The starting design was a 63-residue helical minibinder, modelled against a helix-turn-helix domain-containing protein from Paraglaciecola.

Target: MLDSTRKIFDTAKECFFQHGYSAASIAMISRYSKVSRVTIHKQFSSKETLFRAFIQNFLLEKDVDIQTYINSKGLFWEDTFDFLSQRCTEIFENIPSAIIKADLYHAGQTHCADLLDENRMKTQQAIQMKLCQAINDKQLSLVNIGLSPEEFATNLESVAGGIMLSSSLEDPTEEMKTTLRIYQVASMIVNE

Starting design: DDDDDDADGFASRALIRRIAADDNFTVDDVINHPKLSKSMRDVLQFARPRMGDRALRKMLKNV

The predicted pose of the binder on its target:
């Protein structure tokens, strides 16, 4: 990655996360990064193209977190809680207001739906892989709820995504903990 | 044109703050306001069915 491209993406993160897509501009990014508008336009023809490239780069960094989760060696619910809570904490700490989150979510779905869908699928597949390992290791069972590992992992990913994007929650980490406890109880191996 | 996007976003948030200063404001007071920018209207129309009016009103009050 070119040094100027790294400066542009670092500045774009600050601008988009502090102001949202609609209020951020190439002029703003140019001013804060100290990279000329001409240089930025040579790489990115528009705010839309810059935003899409920024999101793609941001999600590549998230792929590292997904791989770390896949390779984790702890108990399923502890590792999955840590993984999902870290994602929530990162979003809430970096985006200071709910209307900016709504703005960015709308822009993401408008300009980056394919990239976001790919990341969501990778996340679901990681959870499903870890879940199947945990079932094989007798840490939990889905027999009592009649769901396939795929259905369970899909539902879990969807709920976690909803918590991450909710603007009404006061404490998303605590909401994640409460929600995962429900799933944990539902998947307990019950001794007679 | 890039600079114009910048101005629209800030102006829309300022408008929302003025409307929400009335404790009795509704989500429709914001979404249907003739001076709300198209981009912010699109954002709020996207958010409304996903959040519901109670949560969306709370969000708008804290802009």
């Amino acid at each position: 990655m070119l040094d100027s491209t790294r400066k542009i993406f670092d500045t774009a993160k600050e601008c988009f996360f502090q102001h949202g897509y609609s209020a951020a501009s190439i002029a703003m990014i140019s001013r804060y990064s100290k990279v000329s508008r001409v240089t930025i336009h040579k790489q990115f023809s528009s705010k839309e193209t810059l935003f899409r490239a920024f999101i793609q780069n941001f999600l590549l960094e998230k792929d590292v977190d997904i791989q770390t989760y896949i390779n984790s060696k702890g108990l399923f619910w502890e590792d999955t809680f840590d993984f999902l809570s870290q994602r929530c904490t990162e979003i809430f700490e970096n985006i200071p207001s709910a209307i900016i989150k709504a703005d960015l979510y709308h822009a993401g779905q408008t300009h980056c739906a394919d990239l976001l869908d790919e990341n969501r699928m990778k996340t679901q597949q990681a959870i499903q892989m870890k879940l199947c390992q945990a079932i094989n290791d007798k840490q939990l069972s889905l027999v009592n709820i009649g769901l396939s590992p795929e259905e369970f992992a899909t539902n879990l990913e969807s709920v976690a995504g909803g918590i991450m994007l909710s603007s009404s929650l006061e404490d998303p980490t605590e909401e994640m903990k409460t929600t995962l406890r429900i799933y944990q109880v539902a998947s307990m191996i019950v001794n007679e | 044109d890039d600079d114009d996007d910048d101005a629209d976003g800030f102006a829309s948030r300022a408008l929302i703050r003025r409307i929400a200063a009335d404790d009795n404001f509704t989500v429709d007071d914001v979404i249907n306001h003739p001076k709300l920018s198209k981009s912010m209207r699109d954002v709020l129309q996207f958010a409304r069915p996903r959040m519901g009016d109670r949560a969306l009103r709370k969000m708008l009050k804290n802009v």

All structures and binding outcomes here were computed rather than measured, so they may be mistaken.

On the binder's first helix, Asp2 lay against target Ile26, Asp5 formed a salt bridge with target Lys47, Phe10 rested on target His19, Ala23 and Met28, and Arg13 hydrogen-bonded to the backbone of that same histidine. On the third helix, Val43 sat against target Ala102, Asp103 and His106, Phe46 covered target Tyr105, His106 and Gln109, and Met51 reached target Ser167. The binder's Met40, Met59 and Val63 gathered around target Ile99. Each trial changed the best design so far, called the baseline.

Trial 1 combined F46S and M51R, and predicted binding was much weaker. The variant could not be placed reliably on the target. Serine is too small to cover the surface under binder Phe46, and arginine brought a charge where methionine had met target Ser167, so either change could have been responsible.

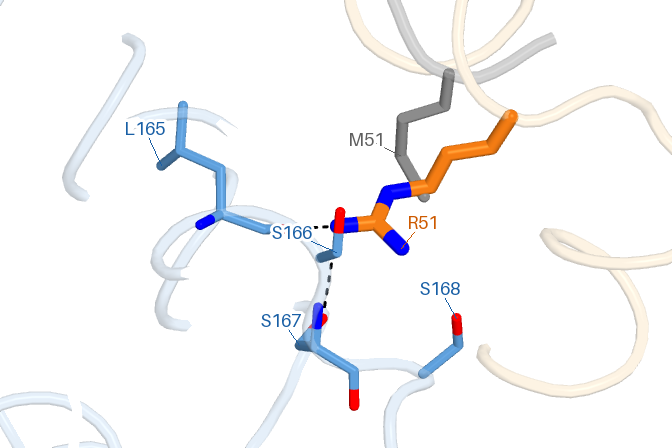
M51R near target Leu165 and Ser167, with the old side chain in gray, the new one in orange and target residues in blue. The close-ups each come from a single predicted structure, whose polar contacts are dashed; the discussion ignores those that don't recur across predictions.

Trial 2 made V43L alone, which the calculation strongly disfavored. No dependable pose emerged. Leucine is only one carbon larger than valine but branches farther from the backbone, which suggests that the spot against target Ala102, Asp103 and His106 was sensitive to shape.

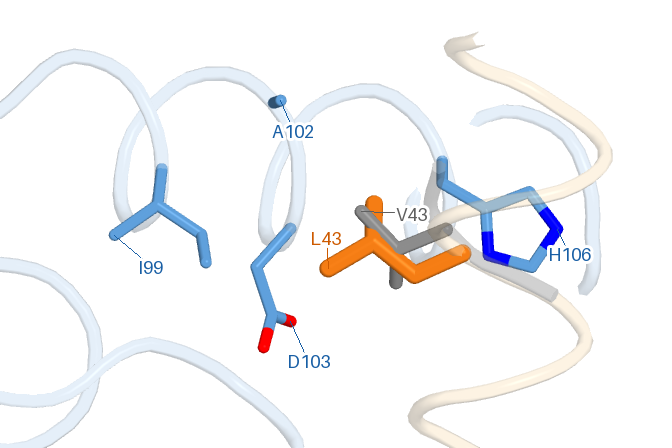
V43L among target Ile99, Ala102, Asp103 and His106.

With F46Y and K58Y in trial 3, predicted binding was far weaker. Binder Lys58 had only grazed target Glu170, whereas Phe46 had been well seated, so an added hydroxyl on its ring may have been hard to accommodate. The new pose was too uncertain to confirm that.

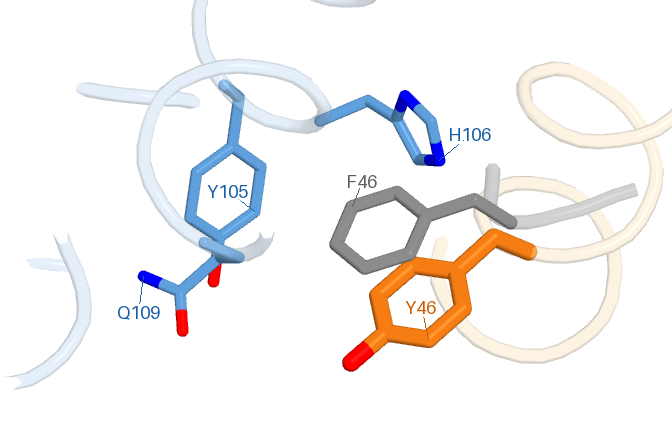
F46Y laid onto the earlier design's pose, beside target Tyr105, His106 and Gln109.

Trial 4 introduced D6A and S39Q, and the calculation favored the pair. Binder Asp6 had skimmed the surface around target Ala23, while alanine settled against that residue, plausibly a better match for a small nonpolar neighbor. Gln39, like the serine before it, only brushed target Ser22. Binder Asp2 gained contact with target Ser25 and a hydrogen bond to the backbone of target Ile26, although binder Asp5 lost its salt bridge. Both changes entered the baseline.

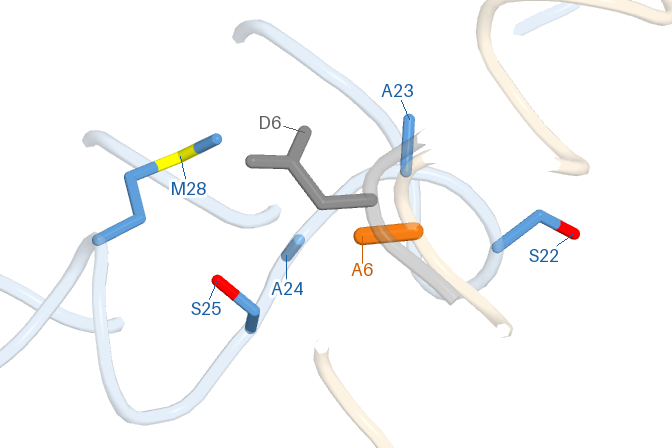
D6A beside target Ser22, Ala23, Ser25 and Met28.

Predicted binding fell sharply in trial 5, with R13K and D42E. Lysine kept the hydrogen bond to the backbone of target His19, and glutamate, like aspartate, made only glancing contact with target His106. Binder Gln39 even gained a hydrogen bond to target Ser22. The contacts did not explain the loss.

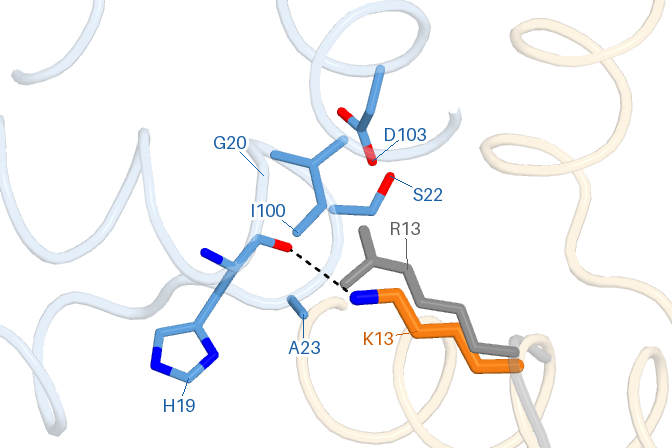
R13K near target His19, Ala23, Ile100 and Asp103.

Trial 6, Q39N with V43Y, was heavily disfavored by the calculation. The binder had no reliable placement. Its Gln39 had been peripheral, so the likelier cause was a bulky tyrosine in valine's place against the target helix carrying Ala102 and His106.

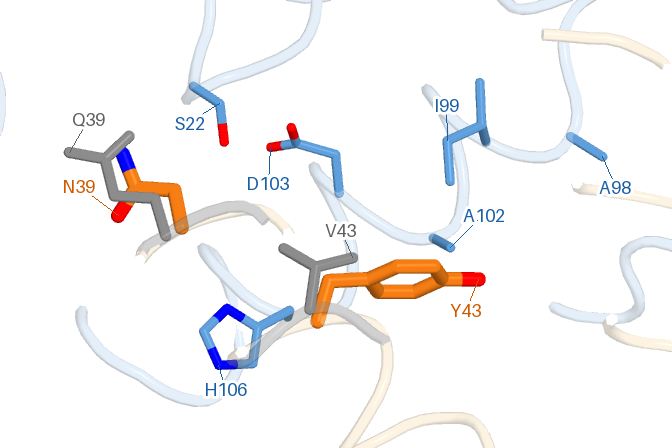
V43Y and Q39N laid onto the earlier design's pose, with target Ser22, Ala102, Asp103 and His106.

N62S, in trial 7, left predicted binding essentially unchanged. Neither asparagine nor serine made lasting contact with the target from this spot on the binder's fourth helix. The baseline kept Asn62.

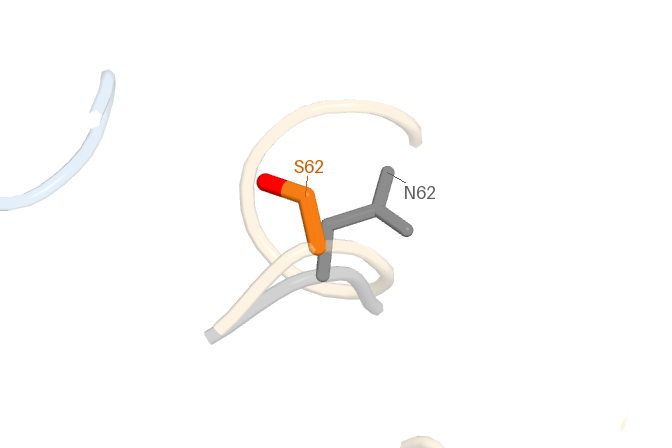
N62S, with no target residue close enough to be drawn.

Trial 8 paired R13K with L44V and gave much weaker predicted binding. Lysine again held the backbone of target His19, but binder position 44 lost its faint contact with target Ile99, and binder Asp2 came away from target Ser25. Two poor results cast suspicion on Lys13, though it had a companion change each time.

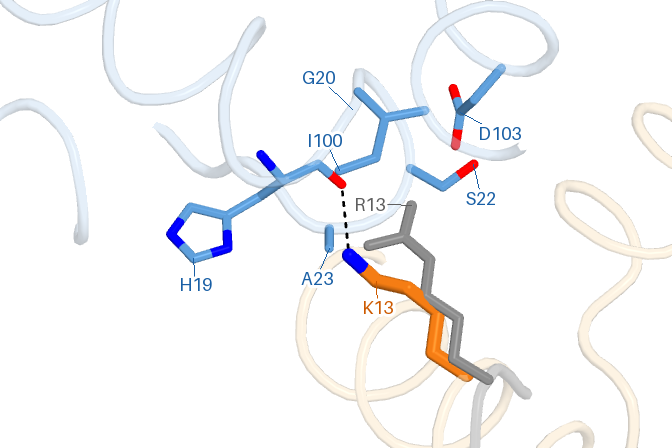
R13K beside target His19, Gly20, Ile100 and Asp103.

In trial 9, F10R and R13Y made predicted binding stronger. Arg10 traded phenylalanine's nonpolar contacts for a hydrogen bond to the backbone of target Ala23. Tyr13 retained the bond to target His19 while also resting on target Ile99 and hydrogen-bonding to target Asp103. A ring tipped with a hydroxyl seems well suited to those neighboring greasy and charged residues, but the credit could not be divided. Binder Asp2 lost its packing against target Ile26. Both changes were carried forward.

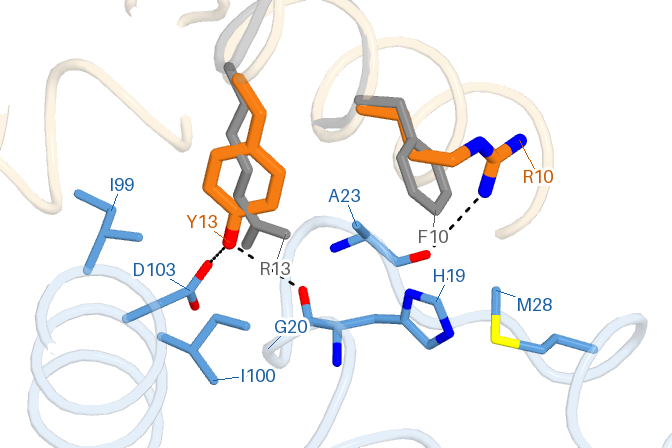
R13Y and F10R with target His19, Ala23, Met28, Ile99 and Asp103.

Trial 10 tested A6I with V43Y, and the calculation strongly disfavored it. No trustworthy pose was found. Both changes enlarged side chains already touching the target, Ala6 at the target's Ala23 and Ser25 and Val43 around its Asp103, so crowding was a plausible cause.

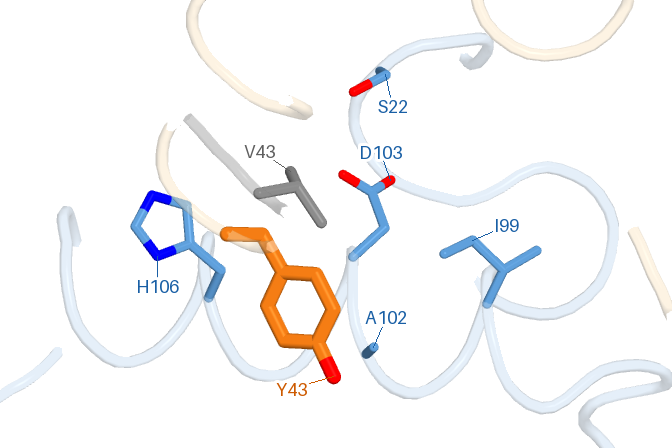
V43Y near target Ile99, Ala102, Asp103 and His106.

A6D and V43L followed in trial 11, with far weaker predicted binding. This time leucine kept valine's target partners. The restored Asp6 touched target Ala23, Ala24 and Ser25 and hydrogen-bonded to the serine, while binder Tyr13 lost its bond to target His19. Partly burying a charge may have cost more than the new bond repaid, and V43L had already fared badly alone.

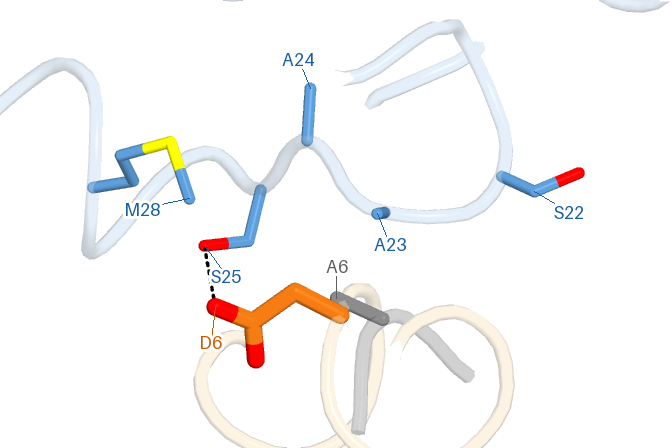
A6D against target Ala23, Ala24 and Ser25.

Trial 12 brought D42K and A47L, which weakened predicted binding greatly. Position 42 stayed at the fringe of target His106. Leu47 reached target Ala102, where alanine had made no steady contact, but binder Val43 and Met59 both lost touch with that residue. The larger side chain may simply have displaced its neighbors.

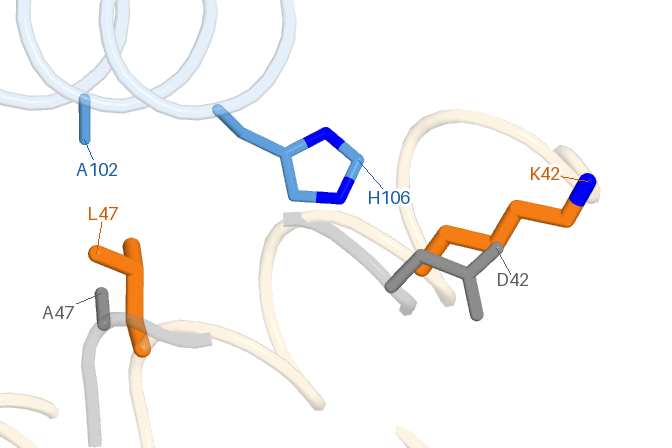
A47L and D42K beside target Ala102 and His106.

For D2Q and F46V in trial 13, predicted binding was weaker. Where Asp2 had leaned on target Lys47, glutamine hydrogen-bonded to the backbone of target Ser45 and Lys47 and touched Ser46 between them. Binder Arg10 also gained packing against target Ala23. Binder Val46, however, kept only target His106, giving up Tyr105 and Gln109. Losing the ring's broad coverage probably outweighed the gains.

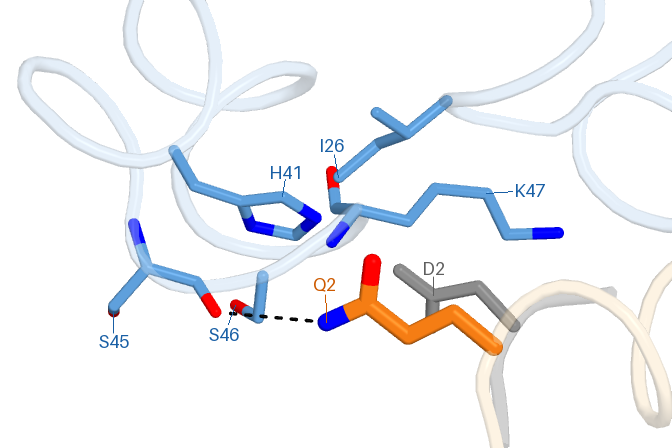
D2Q near target Ser45, Ser46 and Lys47.

The changes in trial 14, D42N and V63I, were strongly disfavored by the calculation. Locally little differed: position 42 still grazed target His106, and position 63 still lay on target Ile99. Elsewhere, binder Tyr13 lost its hydrogen bonds to target His19 and Asp103, and binder Met59 left target Ala102. Extra bulk beside target Ile99 might have disturbed the other side chains sharing it, or the charge of binder Asp42 might have mattered.

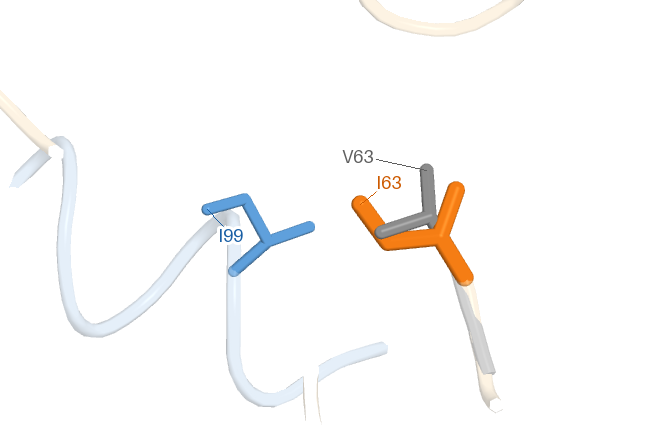
V63I against target Ile99.

Trial 15 made the single change M51Y, and predicted binding became stronger. In the baseline, methionine had scarcely reached target Ser167. Tyrosine lay against it and hydrogen-bonded to the backbone of target Leu165, probably anchoring this edge of the interface. Binder Arg10 gained packing with target Ala23, and Met59 with target Ser167. The change was kept, even though binder Tyr13 lost its bond to target His19, and binder Val43 and Met59 lost contact with target Ala102.

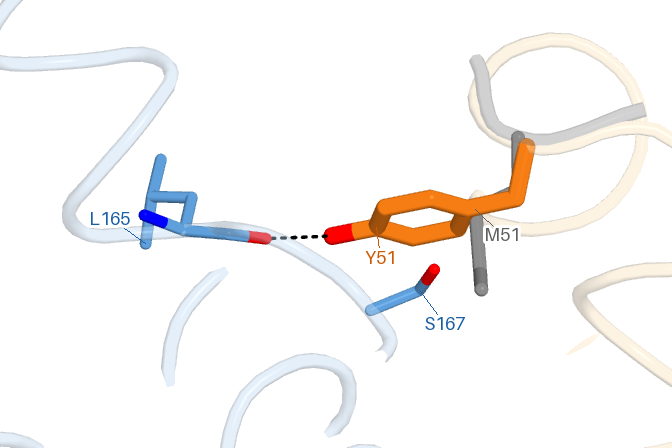
M51Y beside target Leu165 and Ser167.

The best design overall carried D6A, F10R, R13Y, S39Q and M51Y. Its predicted binding was much stronger than the starting design's, and its interface was modelled with confidence.

Final design: DDDDDAADGRASYALIRRIAADDNFTVDDVINHPKLSKQMRDVLQFARPRYGDRALRKMLKNV

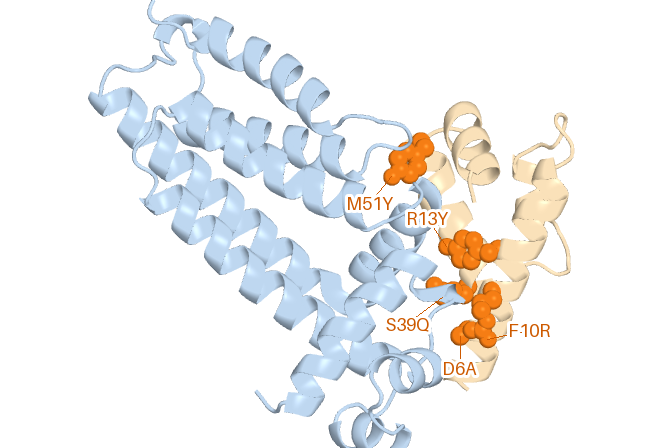
The final complex, with the target in pale blue, the binder in pale orange and side chains that differ from the start as orange spheres.

On the binder's first helix, the predictions favored a small alanine at 6 and a backbone-bonding arginine at 10, both against target Ala23, with tyrosine at 13 reaching target Ile99 and Asp103. Each arrived as half of a pair, so their separate contributions remained uncertain. On the third helix, the clearest preferences were compact valine at 43, against target Asp103 and His106, and tyrosine at 51, bonding to the backbone of target Leu165. Between them, phenylalanine at 46 spanned target Tyr105, His106 and Gln109, while the binder's nonpolar Met59, Leu60 and Val63 surrounded target Ile99.

The calculation disfavored larger side chains at binder position 43 and every variant that replaced Phe46. With less certainty about the cause, it also disfavored variants with lysine at 13, a replacement for Asp42, or added bulk at 47 or 63. A new contact was no guarantee of stronger predicted binding, particularly when Val43 or Phe46 was given up alongside it.